# A nanobody against a hydrophobic patch of a polyketide cyclase family protein

The surface covered by the nanobody was largely hydrophobic: loops rich in leucine and proline lay beside a helix bearing aromatic side chains, with polar residues farther along it. It belonged to an Alteromonadaceae protein of the polyketide cyclase / dehydrase and lipid transport family.

Target sequence: MFSISVERTVDKPIAEVFRILSDHANYSQFKAVDKSRLVKEGNDESNGLGAVREIQAAGATLHEEIVAFEPPYLLGYIITYSKPLPYKHELGEIRLTEKAGKTHVHWRSRGHINIPLLGNWYFDKQVEKVGQRAFGSILKFIDNMPAPSAK

Starting nanobody: QVQLQESGGGLVQPGGSLRLSCSASGSIGSILAMGWYRQALGKQRELVANIISTGIADYIDSVKGRFTISRDNAKNMVYLQMNSLKPEDTAVYFCNAYILLDEDTGEIREYWGQGTQVTVSS

Predicted structure:
Amino acid sequence: MFSISVERTVDKPIAEVFRILSDHANYSQFKAVDKSRLVKEGNDESNGLGAVREIQAAGATLHEEIVAFEPPYLLGYIITYSKPLPYKHELGEIRLTEKAGKTHVHWRSRGHINIPLLGNWYFDKQVEKVGQRAFGSILKFIDNMPAPSAK
Amino acid sequence: QVQLQESGGGLVQPGGSLRLSCSASGSIGSILAMGWYRQALGKQRELVANIISTGIADYIDSVKGRFTISRDNAKNMVYLQMNSLKPEDTAVYFCNAYILLDEDTGEIREYWGQGTQVTVSS
């Protein structure tokens, strides 16, 4: 089983951090992500509950369905399609809290790679390593973004 | 780009042996895992055997003791030695590989060969 857990306190307001992390079609702004798009709009909000995003990163194509949407505190998702590695995804969660005028972000992902005979240990370690690096780089990028214009 | 090419299929009598080969060519990174799948007429493709870069191998129950997967890392080759062949082993056999293209990004891609026919018939 892979288990990714990344935390960072980001020097940005919680509403802005949540907006960036829930802007599913714009994940290609992050170095770790090659392409992103919204393949299905959410039930009530385009980026909200029931939305499906396609993420292309490190040679993988993932579809992730938004299964929890509680602005500005919680974004939950599940991988529903993956290539080339067959994911059995159990948890995708980005949780935000306000902390001394900044935003604490805790990003978790848990599951296993379901390749018959060999996948559960060997590929889980590869996914865990790459995922922790990717999530950390995304949060660092957000932390270092310039403040948005007032308009 | 990576290409996989199978060879060694053919017609054999029950109890006979065949040795399948799969070569990987092109811009090859690290081969993490290679395997053999088979698809009988009218059936879905199924895994037969896998082997990882460290040489650890595993098999489906129906071929254990009869089939041996091995690899030659220097030549980027994987082999399937098939002994005591039975009519139910008749299928197209496909080579598969998971290849790490870039250690920095962790990019992994899956590749398939075009298949080689194995027919076990008297």

Residues are numbered sequentially along each chain, without an antibody numbering scheme. At the outset, the binder's CDR1 lay against target Tyr122 and Phe123, while CDR2 and framework Leu47 covered the target's Pro116–Leu118 loop. CDR3 reached target Ala58, Pro84, Leu85 and Arg133, among others.

All structures and effects on binding described here came from computation rather than experiment. Each variant was compared with the parent sequence, meaning the best design at that point.

## Around the target's Tyr122 and Phe123

The first variant combined I52T in CDR2 with Y98F in CDR3, and is expected to enhance affinity. Binder Ile52 had rested on target Leu118, whereas the smaller threonine met Tyr122, which also gained hydrogen bonds to the backbone of binder Leu32 and Ser53. Binder Phe98 kept the tyrosine's contacts with target Pro84, Leu85, Ile115 and Phe123. Shedding a hydroxyl may have suited those nonpolar surroundings, but neither mutation was tested alone. Both entered the parent sequence.

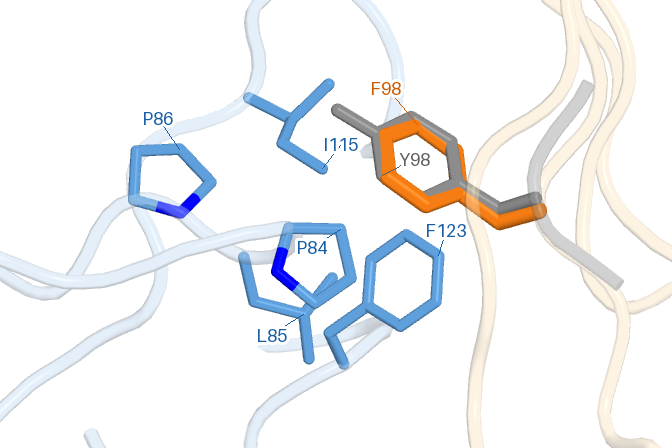
Y98F, with the old side chain in gray, the new one in orange, and target Pro84, Leu85, Pro86, Ile115 and Phe123 in blue. These views use one predicted model apiece and draw its polar contacts as dashes; some don't hold up in repeat predictions, and the text doesn't count them.

A33N in CDR1 together with L100F in CDR3 is expected to hurt badly. Binder Ala33 had fitted against target Leu118 and Phe123, while Leu100 had only grazed target Gln126. The variant could not be placed reliably on the target. A larger, polar amide may have been unwelcome beside those hydrophobic residues, although the new phenylalanine could also have been responsible.

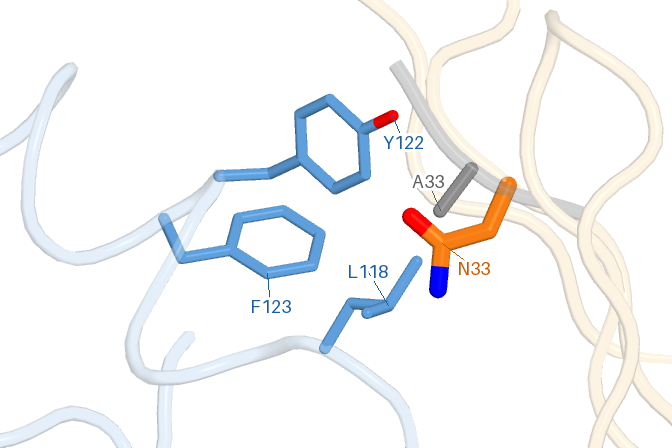
A33N beside target Leu118, Tyr122 and Phe123.

The CDR1 mutation L32Y is expected to reduce the affinity of this parent sequence. The tyrosine preserved a backbone hydrogen bond to target Tyr122 but gave up leucine's packing against Phe123. Binder Ala33 and Asn50 also lost touch with target Leu118 and Leu117, respectively, suggesting that the ring unsettled its neighbors in this setting. Leu32 was retained.

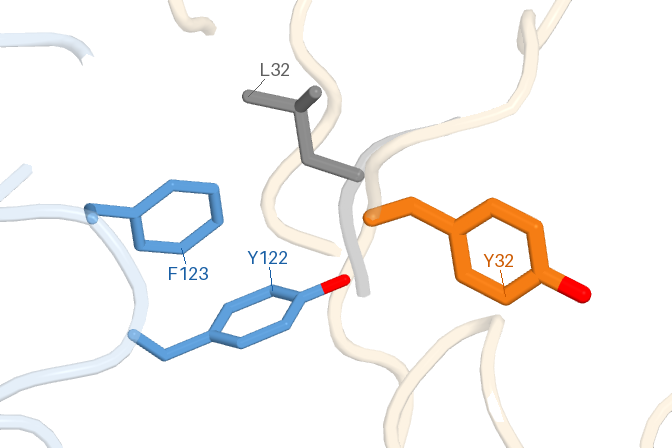
L32Y beside target Tyr122 and Phe123.

## The loops bearing target Leu117 and Ala58

Pairing Y59W in CDR2 with E107K in CDR3 is expected to hurt. Binder residue 59 still only brushed target Leu117, and Lys107 lay against target Ala58 and Gly59 as the glutamate had. These contacts did not explain the result, and the added bulk could not be separated from the charge reversal. Neither mutation was kept.

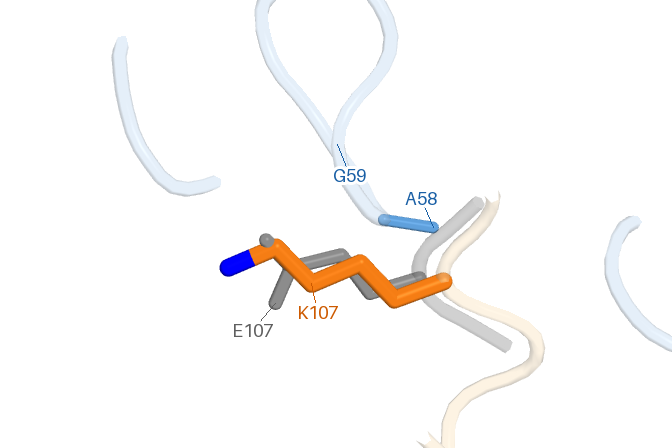
E107K beside target Ala58 and Gly59.

With Y59V alone, affinity is expected to stay about the same. Valine, like tyrosine, made only glancing contact with target Leu117, so the ring appeared dispensable. Elsewhere, binder Thr52 replaced Ala33 against target Leu118, and binder Ser53 lost its backbone hydrogen bond to target Tyr122. The parent sequence was left unchanged.

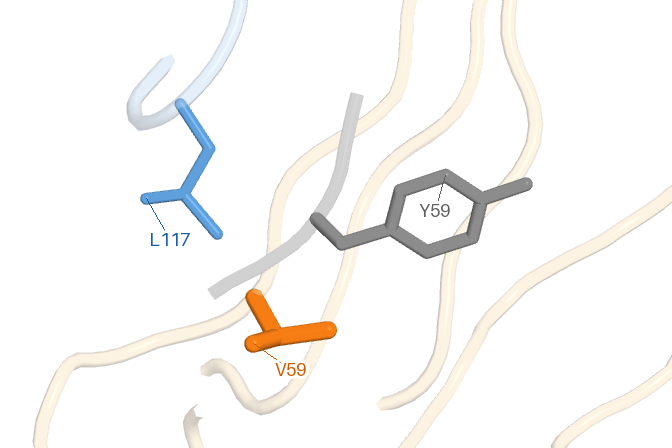
Y59V near target Leu117.

The adjacent CDR3 mutations G106Y and E107W are expected to reduce affinity sharply. Binder Gly106 had skimmed target Ala58, Gln126 and Val130, while its neighbor Glu107 had rested on target Ala58 and Gly59. No dependable model of the complex emerged. Two large rings may have crowded this stretch, or the loop may have needed glycine's flexibility.

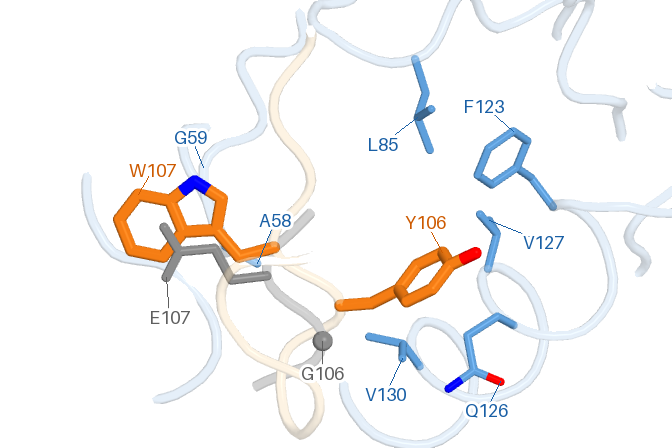
G106Y and E107W among target residues including Ala58, Gly59, Gln126 and Val130.

## CDR3 between target Leu85 and the helix

I108L, also in CDR3, is expected to help. Like isoleucine, the leucine formed a backbone-to-backbone hydrogen bond with target Ala58 and lay against Leu85, but it reached Phe123 as well. Moving the side-chain branch one carbon outward probably improved the hydrophobic fit without adding volume. Although binder Glu107 lost contact with target Gly59, this variant became the parent sequence.

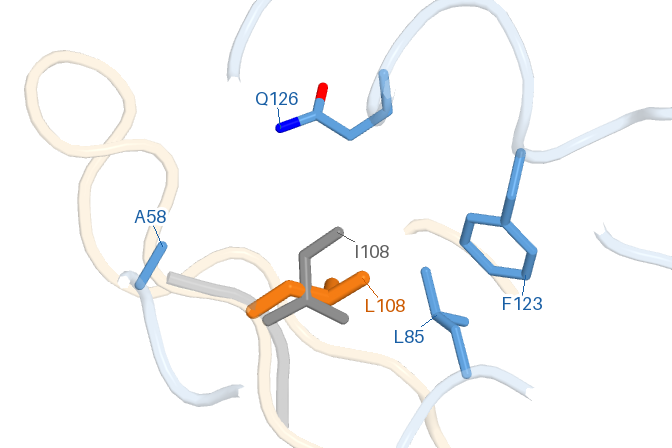
I108L with target Ala58, Leu85, Phe123 and Gln126.

At the same position, L108Y is expected to hurt severely. Leucine had fitted against target Leu85 and Phe123, whereas the tyrosine variant had no well-defined binding arrangement. A long, rigid ring ending in a hydroxyl was plausibly a poor match for this nonpolar space, and leucine stayed.

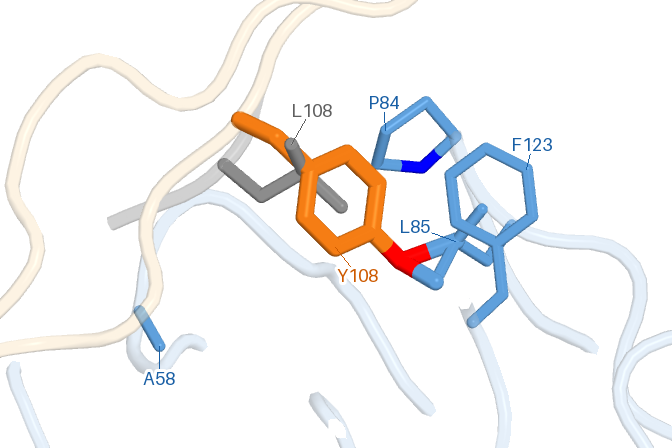
L108Y with target Ala58, Pro84, Leu85 and Phe123.

The next variant carried only G106L, which is expected to reduce affinity greatly. The binder's glycine had made little contact with target Ala58, Gln126 and Val130, yet replacing it left the whole binding geometry uncertain. Both variants that altered this glycine thus fared poorly, suggesting that CDR3 needed either the clearance or the backbone angles that glycine allows.

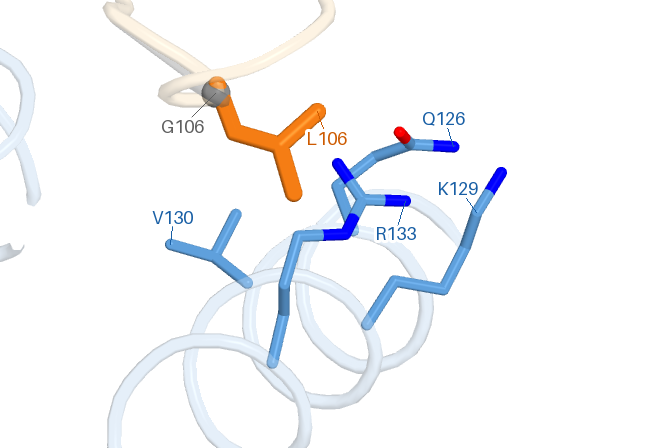
G106L near target Gln126, Lys129, Val130 and Arg133.

## The target's Pro116–Phe123 segment

In CDR2, D58I with Y59I is expected to hurt substantially. Binder Asp58 had leaned on target Leu117, which Tyr59 scarcely reached, and the variant's own contacts could not be assigned with confidence. Because valine had been tolerated at position 59, loss of the aspartate was the likelier cause, though this was not isolated. A hydrophobic neighbor does not always call for a hydrophobic replacement, since a charged group can remain in water while its carbons pack.

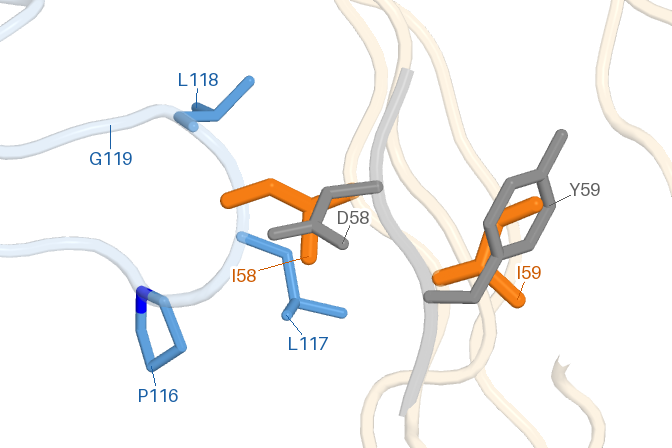
D58I and Y59I, laid onto the pose of the parent sequence, with target Pro116, Leu117, Leu118 and Gly119.

Combining L32I in CDR1 with L108F in CDR3 is expected to reduce affinity markedly. Binder Phe108 touched target Tyr122 and Gln126 in addition to Leu85 and Phe123, but lost the backbone hydrogen bond with Ala58. Binder Ile32 likewise exchanged its backbone hydrogen bond to target Tyr122 for packing, and binder Thr52 parted from that tyrosine. The added side-chain contact apparently could not compensate for a poorer backbone fit, and the pair was discarded.

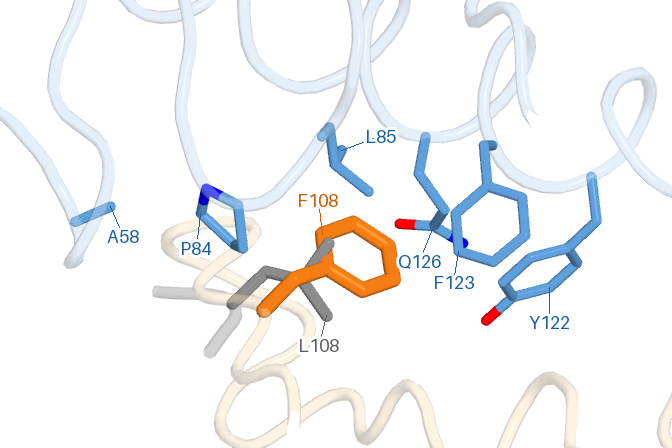
L108F with target Ala58, Pro84, Leu85, Tyr122, Phe123 and Gln126.

N50L and D58V, both in CDR2, are together expected to hurt a great deal. Binder Asn50 had hydrogen-bonded to the backbone of target Pro116 while touching Leu117 and Leu118. Leucine, whose side chain cannot form that bond, kept only the Leu118 contact. Binder Val58 met both target leucines and binder Ile56 reached target Trp121, but the polar groups removed seem to have been worth more than this new packing.

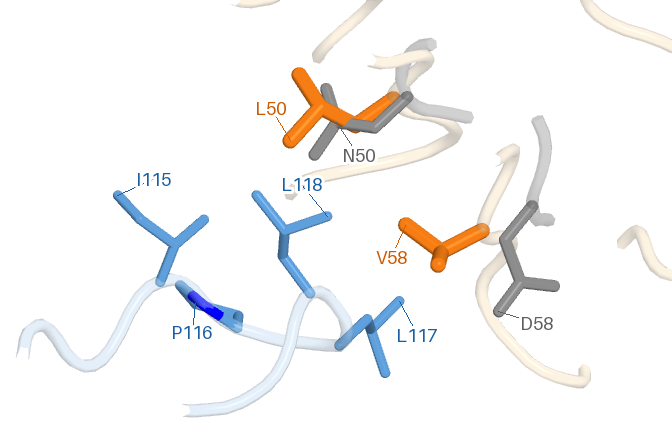
N50L and D58V beside target Ile115, Pro116, Leu117 and Leu118.

The single CDR2 mutation T52F is expected to reduce affinity steeply. Threonine had sat against target Tyr122, and with phenylalanine no trustworthy placement of the binder was found. Since both isoleucine and threonine had been accommodated here, the ring was probably too large. Thr52 remained.

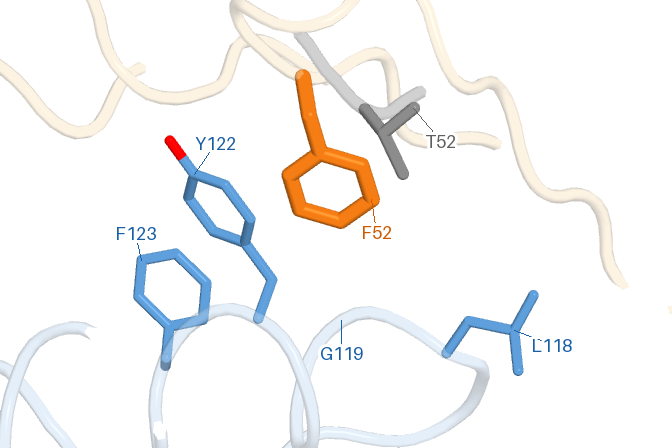
T52F with target Leu118, Gly119, Tyr122 and Phe123.

## CDR1 and CDR2 along the helix

L32Y and Y59V were then combined, and on the parent sequence carrying Leu108 they are expected to enhance affinity. Binder Tyr32 kept its backbone hydrogen bond to target Tyr122, added a hydrogen bond to that residue's backbone, and nestled against Tyr122, Phe123 and Gln126. Binder Thr52 gained target Leu118 and Trp121, and binder Ile56 also met Trp121. In exchange, binder Ala33 lost target Leu118 and binder Leu108 lost target Phe123.

Earlier, L32Y alone had been unfavorable and Y59V neutral. The tyrosine's new fit may therefore have depended on Val59, on Leu108 or on both. The two mutations joined the parent sequence.

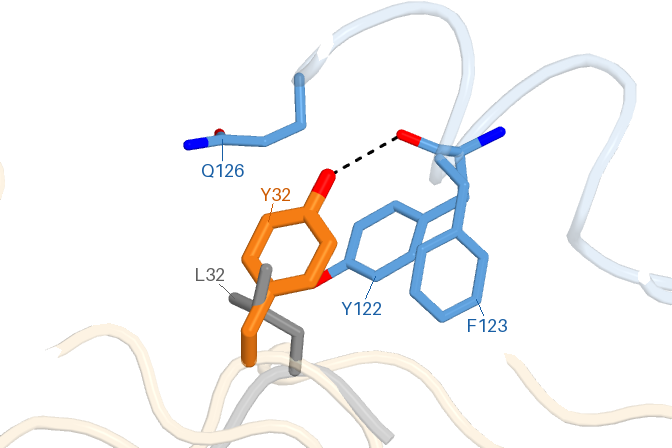
L32Y with target Tyr122, Phe123 and Gln126.

Y32G in CDR1 with S53N in CDR2 is expected to hurt heavily. Binder Tyr32 and Ser53 had both hydrogen-bonded to target Tyr122, whereas their replacements hardly reached it. The ring's packing along the helix vanished, and binder Thr52 lost target Trp121. The combined loss of this grip offered a likely explanation, and neither mutation was adopted.

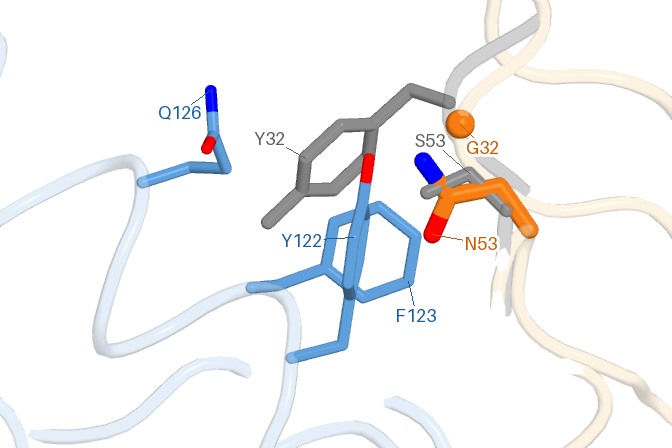
Y32G and S53N beside target Tyr122, Phe123 and Gln126.

A variant bearing T52V in CDR2 and L100G in CDR3 is expected to reduce affinity drastically. Binder Thr52 had contacted target Leu118, Trp121 and Tyr122, while binder Leu100 lay at the fringe of target Gln126. The new complex was too uncertain to interpret. Valine resembles threonine in size, so the missing hydroxyl may have mattered, but glycine could equally have loosened CDR3.

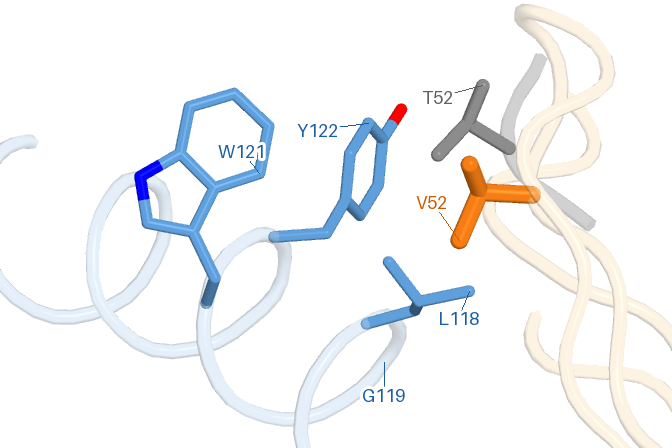
T52V with target Leu118, Gly119, Trp121 and Tyr122.

## The target's Pro84–Leu85 patch

In CDR3, L108T is expected to hurt considerably. Threonine touched target Pro84 as well as Leu85, but the backbone hydrogen bond with Ala58 disappeared. Binder Tyr32 also lost its packing against target Tyr122 and Phe123 and its bond to the Tyr122 backbone. A shorter, more polar residue in CDR3 thus appeared to disturb the seating of CDR1, and Leu108 was kept.

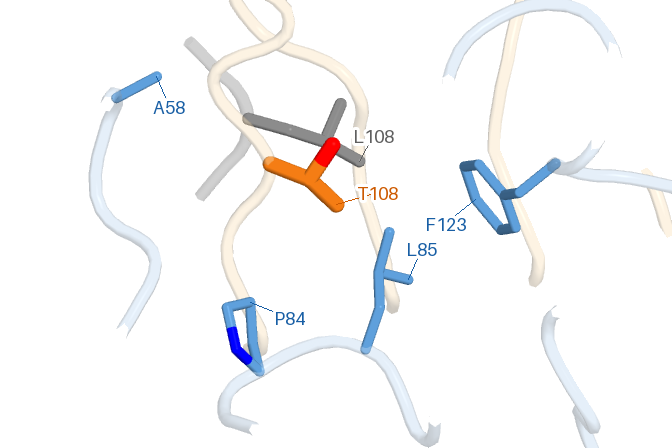
L108T with target Ala58, Pro84, Leu85 and Phe123.

Together, the CDR3 mutations F98L and T105V are expected to reduce affinity by a wide margin. Binder Phe98 had spanned target Pro84, Leu85, Ile115 and Phe123, whereas binder Thr105 had only brushed target Ala58 and Val130. The variant yielded no convincing complex. Leucine may have failed to fill the space left by the ring, although an effect of T105V could not be excluded.

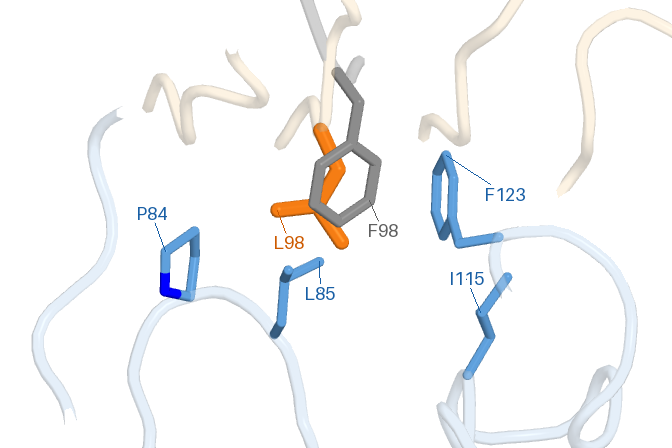
F98L with target Pro84, Leu85, Ile115 and Phe123.

## The interface as a whole

The best design carried L32Y, I52T, Y59V, Y98F and I108L. It was predicted to bind far better than the starting nanobody, and its interface was modelled with confidence.

Final sequence: QVQLQESGGGLVQPGGSLRLSCSASGSIGSIYAMGWYRQALGKQRELVANITSTGIADVIDSVKGRFTISRDNAKNMVYLQMNSLKPEDTAVYFCNAFILLDEDTGELREYWGQGTQVTVSS

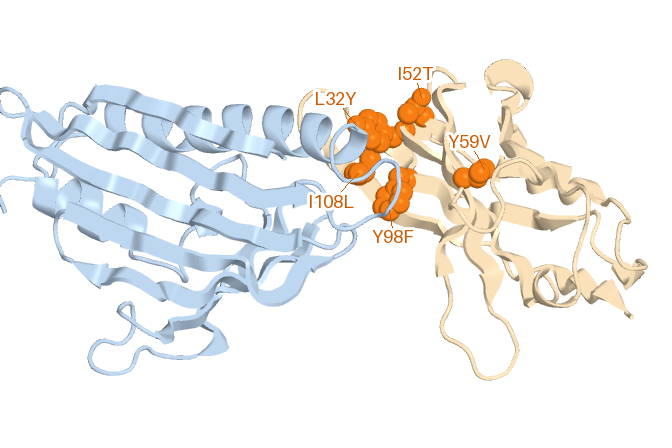
The whole final complex, with the target in pale blue, the binder in pale orange and the side chains that differ from the start as orange spheres.

The predictions favored closely fitted hydrophobic side chains supported by hydrogen bonds. In CDR3, this meant phenylalanine at binder position 98, across target Pro84, Leu85, Ile115 and Phe123, and leucine at 108, touching target Leu85 while its backbone paired with target Ala58. Around target Tyr122, they favored a compact threonine at binder position 52, a hydrogen-bonding serine at 53, and tyrosine at 32, the last only in the company of Val59 and Leu108. Against the target's Pro116–Leu118 loop, they favored keeping the binder's polar Asn50 and Asp58, while position 59 needed no ring. Several of these preferences rested on paired mutations and were correspondingly less certain.

The predictions argued against aromatic rings at binder positions 52 and 108, threonine at 108, and bulky replacements for Gly106. Even on this hydrophobic surface, they disfavored variants that gained packing at the cost of hydrogen bonds to target Ala58, Pro116 or Tyr122.